The target was small ribosomal subunit protein bS6 from Natranaerobiales, with the sequence: MRAYEVVYVLTPDLEEEQVEEKHNEFKSVIERYGGAPGEIDVWGKRRLAYEIDDYQEGIYALRKFQGENQVLTELERSLKMDESILRYLIARDEDA

The starting binder was a nanobody, numbered here sequentially along its chain: DVQLVESGGGLVQPGGSLRLSCAYSGSRIFLDGADWYRQAPGKERELVAGIKVGTVLEADSTNYADSVKGRFTISRDSAKNTVYLQMNSLKPEDTAVYYCNARIISPRGINDYWGQGTQVTVSS

Co-folded model of the target and the binder:
Amino acid sequence: MRAYEVVYVLTPDLEEEQVEEKHNEFKSVIERYGGAPGEIDVWGKRRLAYEIDDYQEGIYALRKFQGENQVLTELERSLKMDESILRYLIARDEDA
Amino acid sequence: DVQLVESGGGLVQPGGSLRLSCAYSGSRIFLDGADWYRQAPGKERELVAGIKVGTVLEADSTNYADSVKGRFTISRDSAKNTVYLQMNSLKPEDTAVYYCNARIISPRGINDYWGQGTQVTVSS
């Protein structure tokens, strides 16, 4: 399995419980497709240099994980389809 | 924090080539996208080329000003944290200061950064 990081930005109007549910939802996608979710680093609410869907801020988190290509594909599909996700990127973790 | 350094400018004859580099550095950063702009003396700054970083499902996307299409190519190397502008078939009209604007995701949010610029001079 290869090491990756995912950074994602949630809409700022989610309540704390809803934010936690989203973190757990994406963790479950990683597990479901044979990946190993790692630590999550919650950055919190931060501004955006440009508006996304009329938002000027978002709730940021970074999660490390390990997996094969199927995990990447299914995680990205889940992030792309989620209305509360303003932006995301998946990158190889060069430090792992 | 985030640092952004352009390089690769210089003097070149018409028809020549140069490759500009835009190196970004910092801790826990992700490139969201980047643009190259240029500004000739007495002119407004203009967009030359842009790149939006792709994903597992989508390739990088690029766009170019009409004046440079077919001659310039924007690219990136994620392992080196660098964005490039390859400039071929250079013309005197390409003479300008070239600026990189990088949009970076970091613990401070999504922010854009500008370099100090690199001079490109095309003359015989």

All structures and outcomes described here are computational predictions, not measurements, and real binding may differ.

We begin in the binder's CDR2 with the replacement E58→S, which left predicted binding essentially unchanged. The glutamate had formed a salt bridge with K80 on the target's helix, whereas the short, neutral serine only grazed the target's E76. Losing that charge pair apparently cost little, as is often the case when water competes for the charges. The starting sequence remained the best design so far.

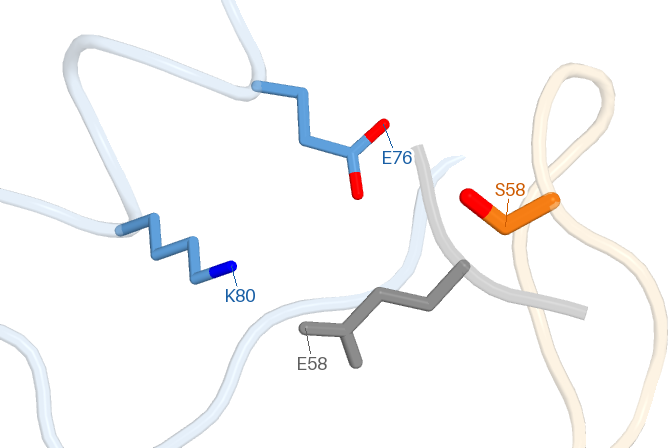
E58→S near the target's E76 and K80, with the old side chain in gray, the new one in orange and target residues in blue. In every panel, a dashed line is a polar contact in that particular model; the description keeps to bonds found in a majority of the models.

Nearby in CDR2, the mutant V56→H scored about level with the starting design. The valine had rested against L72 of the target's helix. Histidine kept that contact, reached T73 and hydrogen-bonded to it, and added a backbone-mediated hydrogen bond with E76. Polar groups must give up water to make such bonds, which may be why the extra contacts brought no gain. We kept the valine.

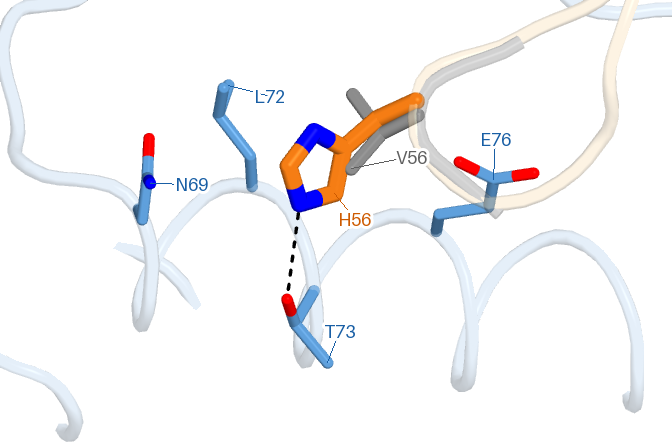
V56→H with the target's N69, L72, T73 and E76.

In CDR3, I105→F was expected to be a much weaker binder. The isoleucine had sat against V7, Y60 and L89, a hydrophobic patch on the target's sheet. Phenylalanine touched the same residues and R87 as well, but the binder's I110, while gaining contact with the target's A49, lost its backbone hydrogen bond to R47. The larger ring probably fitted only by disturbing the rest of the loop, and it was not carried forward.

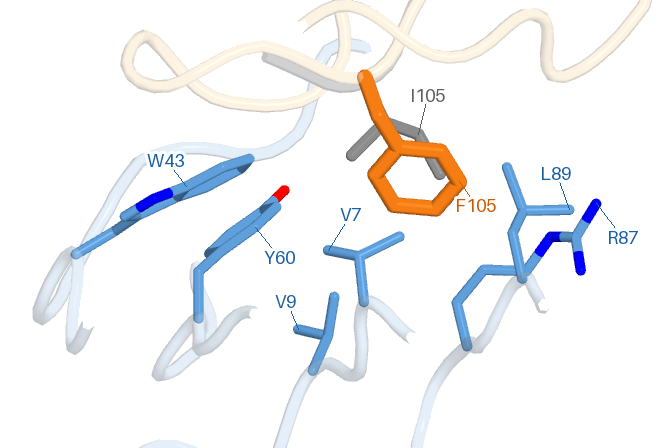
I105→F among the target's V7, V9, W43, Y60, R87 and L89.

With L57→M in CDR2 and G109→A in CDR3 together, computed binding went down sharply. Methionine lay against the target's T73 and E76 just as leucine had. The glycine had been in light contact with the target's R46, R47 and Y60, and alanine retained only the touch on Y60. These small changes do not explain so large a loss. The loop may need glycine's backbone freedom, but we cannot assign the effect to either replacement, and both were dropped.

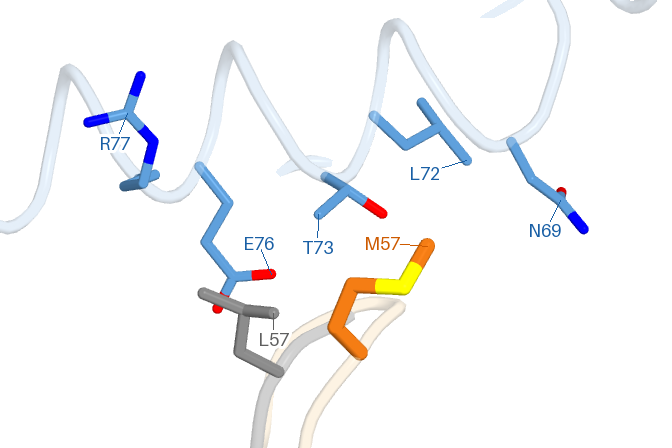
L57→M with the target's N69, L72, T73, E76 and R77.

The replacement V53→A in CDR2 improved the modelled interface. Both valine and alanine only brushed R87 and L89 on the target's sheet, so the contacts offer no clear explanation. One possibility is that a smaller, unbranched side chain let the loop settle more comfortably. This mutant became the best design so far.

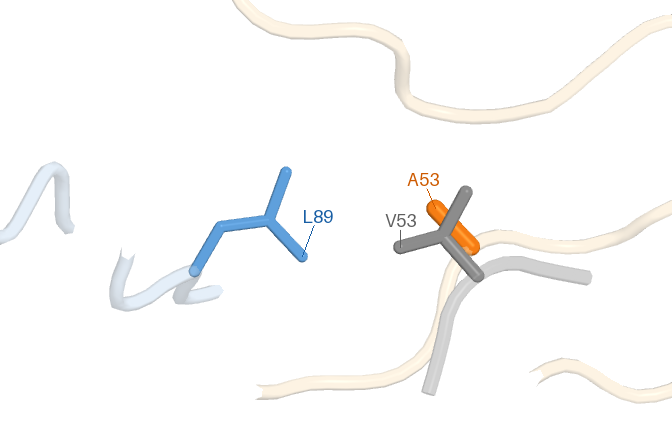
V53→A beside the target's L89.

On that background, I110→L in CDR3 improved predicted binding. The isoleucine had nestled against the target's L48, Y50 and Y60, with its backbone hydrogen-bonded to Y60 and to the backbone of A49. Leucine preserved all of this and restored the backbone bond to R47 seen in the starting design. Elsewhere, the binder's D32 and T55 lost their packing against the target's Y50 and Y88, respectively. Leucine is just as hydrophobic but branches farther from the main chain, which may have let the two backbones align better. The best design so far now carried A53 and L110.

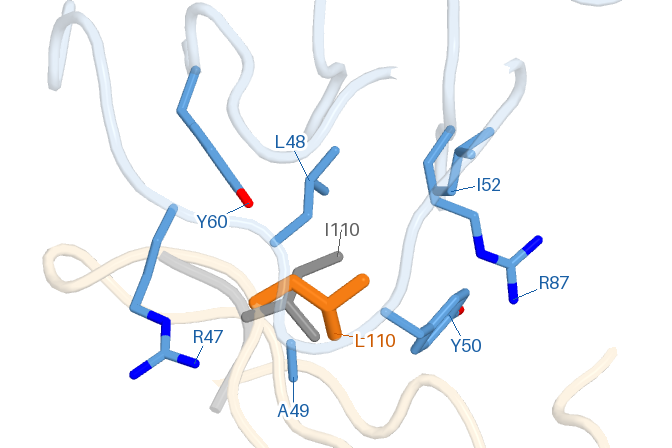
I110→L with the target's R47, L48, A49, Y50, I52, Y60 and R87.

A mutant combining F30→P in CDR1 with N111→S in CDR3 scored far below that design. The phenylalanine had covered E5, V7, L62 and A91 on the target's sheet, while proline only skimmed L89 and A91. The asparagine's hydrogen bond to the target's R47 gave way to a faint contact between serine and A49. The binder's R28 also left the target's D41 for E5, R92 and D93, and its V56 lost contact with I90, suggesting a shifted pose. Removing the aromatic ring was a plausible cause, though the replacements were not separated here. Neither was kept.

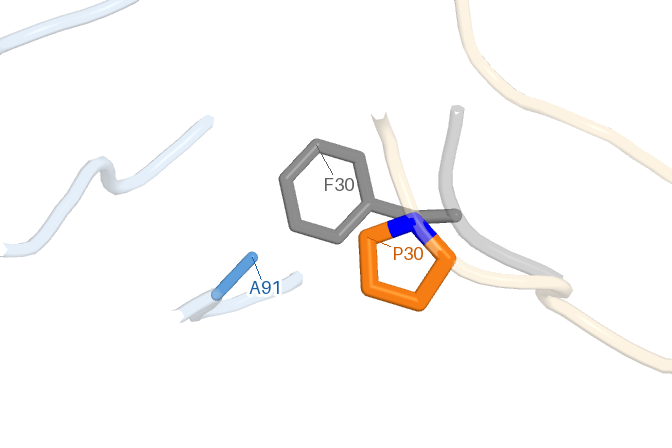
F30→P near the target's A91, with the old binder laid onto the new pose.

The modelled interface deteriorated badly with L110→K and D112→Y, both in CDR3. Lysine made no lasting contact with the target, so leucine's hydrophobic packing and backbone hydrogen bonds were all gone. Tyrosine made none either, though the aspartate had only grazed the target's A49. New contacts from the binder's T55 to Y88 and from its N111 to A49 did not compensate. A charge was probably ill suited to the site leucine had filled, but the tyrosine may also have contributed. We discarded the pair.

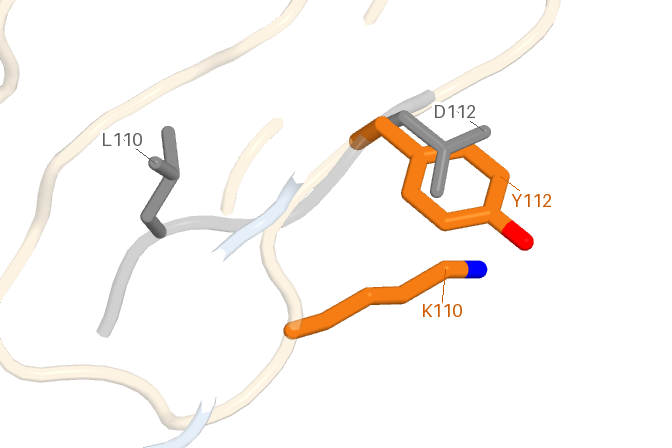
L110→K and D112→Y, with the old binder laid onto the new pose and no target residue close enough to be drawn.

The opposite charge, L110→E on its own, also reduced predicted binding greatly. Glutamate formed a salt bridge with the target's R87 and hydrogen bonds to Y60 and the A49 backbone. However, it gave up leucine's contacts with L48 and Y50 and the backbone bond to R47. The binder's D32 and R103 lost their interactions with Y50 too. Taken together, the variants at 110 suggested that this site wants an aliphatic side chain, and that a salt bridge is no substitute. Leucine stayed.

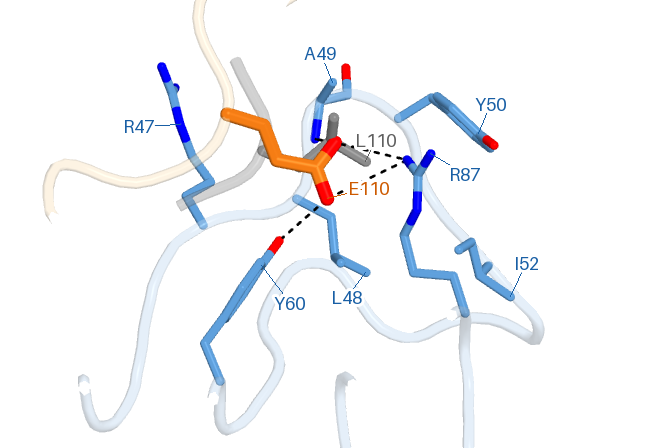
L110→E with the target's R47, L48, A49, Y50, I52, Y60 and R87.

Computed binding went down with S106→T in CDR3. Serine and threonine each made only marginal contact with the target's W43, but in the mutant the binder's L110 no longer packed against Y60. The added methyl group may have nudged the loop, weakening a contact several residues away. We retained the serine.

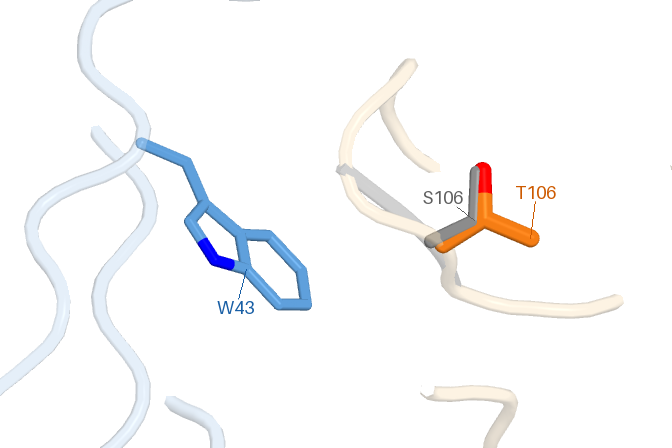
S106→T beside the target's W43.

Back in CDR1, F30→R was expected to be a far weaker binder than the best design so far. Arginine formed a salt bridge with the target's E5 but abandoned V7, L62 and A91, and the binder's I105 lost its contact with V7 as well. As with the earlier proline mutant, the likely problem was that this hydrophobic surface had lost its cover. Phenylalanine remained in place.

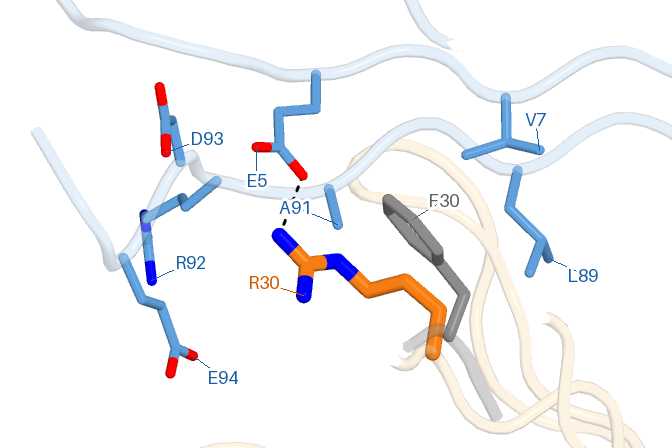
F30→R with the target's E5, V7, L89, A91, R92, D93 and E94.

The double mutant R103→F and D112→E, in CDR3, scored above the best design so far. Arginine had leaned on the target's Y50, and phenylalanine lay against both Y50 and A49. Residue 112 only brushed A49, before and after. Around them, the binder's K52 gained a hydrogen bond to Y50, its D32 regained packing there, and its T55 returned to Y88. A neutral aromatic ring could have organized the surroundings of Y50 better, although this mutant alone could not divide the credit. Both replacements were carried forward, joining A53 and L110.

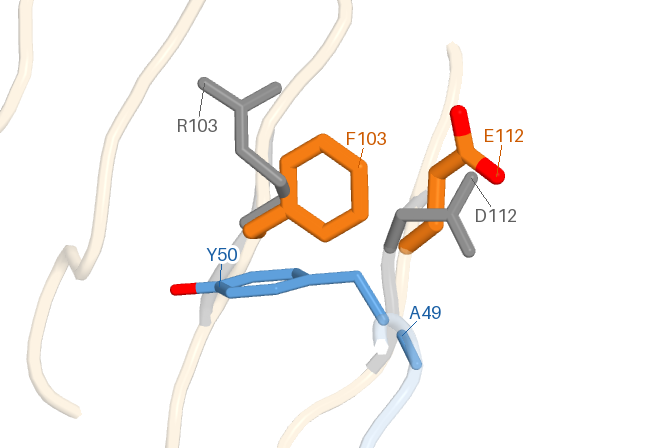
R103→F and D112→E with the target's A49 and Y50.

Reverting one of them, E112→D, made no appreciable difference to predicted binding. Either acidic side chain just skimmed the target's A49. Since the benefit survived with aspartate restored, the preceding gain could be attributed mainly to F103. The best design so far kept E112.

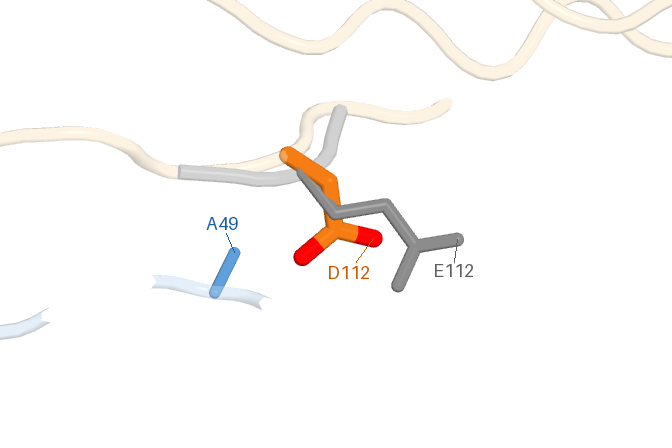
E112→D near the target's A49.

Next door, N111→W left computed binding about where it was. In this background the asparagine only touched the target's A49 lightly. Tryptophan lay against R47, as aromatic rings often do with arginine, and the binder's I105 picked up a contact with W43. Position 111 thus seemed to have room for bulk without benefiting from it, and we kept the asparagine.

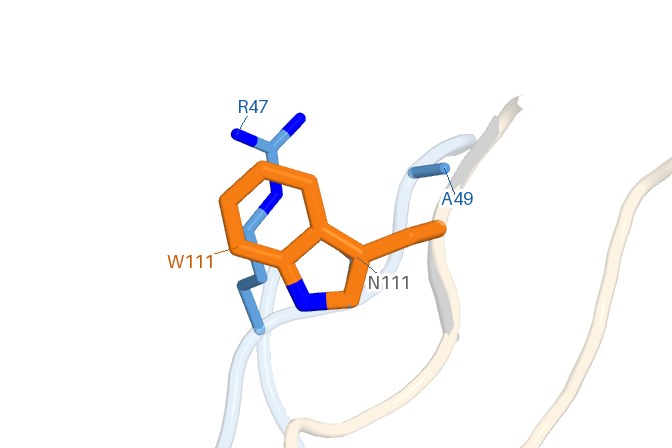
N111→W with the target's R47 and A49.

The CDR3 mutant R108→K scored much the same as the best design so far. Both side chains are long and positive, and both made only glancing contact with the target's R46. There was apparently no specific interaction to lose, and the replacement was not adopted.

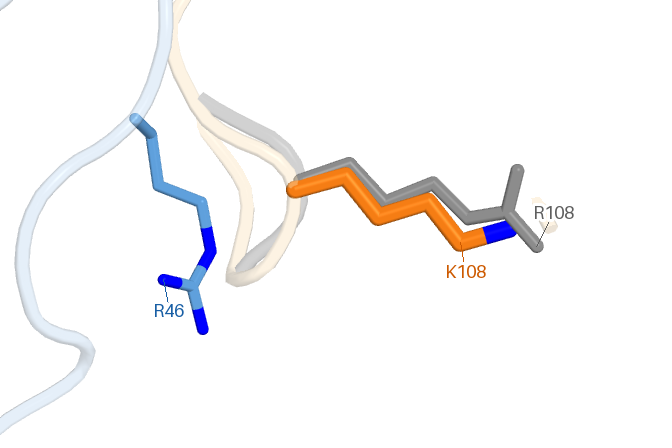
R108→K near the target's R46.

With I105→K, predicted binding was severely reduced. The isoleucine had been seated against the target's V7 and Y60, but the lysine mutant could not be placed on the target with confidence, so we cannot describe its contacts. Burying a charge on that hydrophobic patch would presumably be costly. Alongside the phenylalanine result, this suggested that position 105 is selective for both size and nonpolar character. Isoleucine stayed.

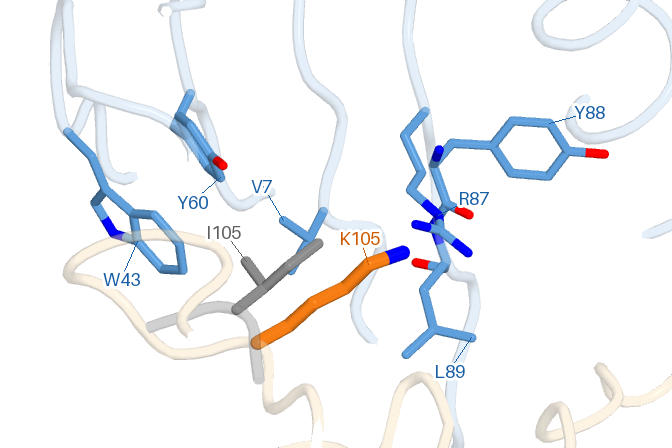
I105→K with the target's V7, W43, Y60, R87, Y88 and L89.

The best design overall therefore carried V53→A, R103→F, I110→L and D112→E. It scored far above the starting design, and its interface was predicted with confidence. Its sequence was: DVQLVESGGGLVQPGGSLRLSCAYSGSRIFLDGADWYRQAPGKERELVAGIKAGTVLEADSTNYADSVKGRFTISRDSAKNTVYLQMNSLKPEDTAVYYCNAFIISPRGLNEYWGQGTQVTVSS

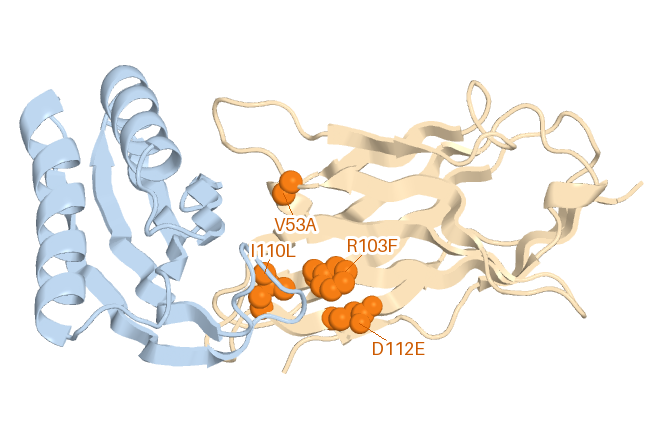
The whole final complex, with the target in pale blue, the binder in pale orange and the side chains that differ from the start as orange spheres.

So what did this target want from a binder? The predictions favored hydrophobic side chains of the right shape on its sheet and the neighboring loop. The binder's F30 covered the target's V7, L62, L89 and A91, and its I105 fitted against V7 and Y60. Leucine at 110 met L48, Y50 and Y60 while pairing its backbone with R47 and A49, and phenylalanine at 103 lay against A49 and Y50. Small residues were favored at binder positions 53 and 106, alanine over valine and serine over threonine.

Around that core, the binder's D32 bonded to Y50 and R87, R28 paired with D41, P107 rested on W43, and T55, V56 and L57 lined the helix, although of these only 56 was varied on its own. Positions 56, 58, 108, 111 and 112 each tolerated a single replacement without predicted gain. The predictions argued against charges at 30, 105 or 110, a bulky ring at 105, and the pairs P30 with S111 and M57 with A109. Above all, they favored keeping the hydrophobic packing and CDR3 backbone bonds intact over trading them for a new salt bridge.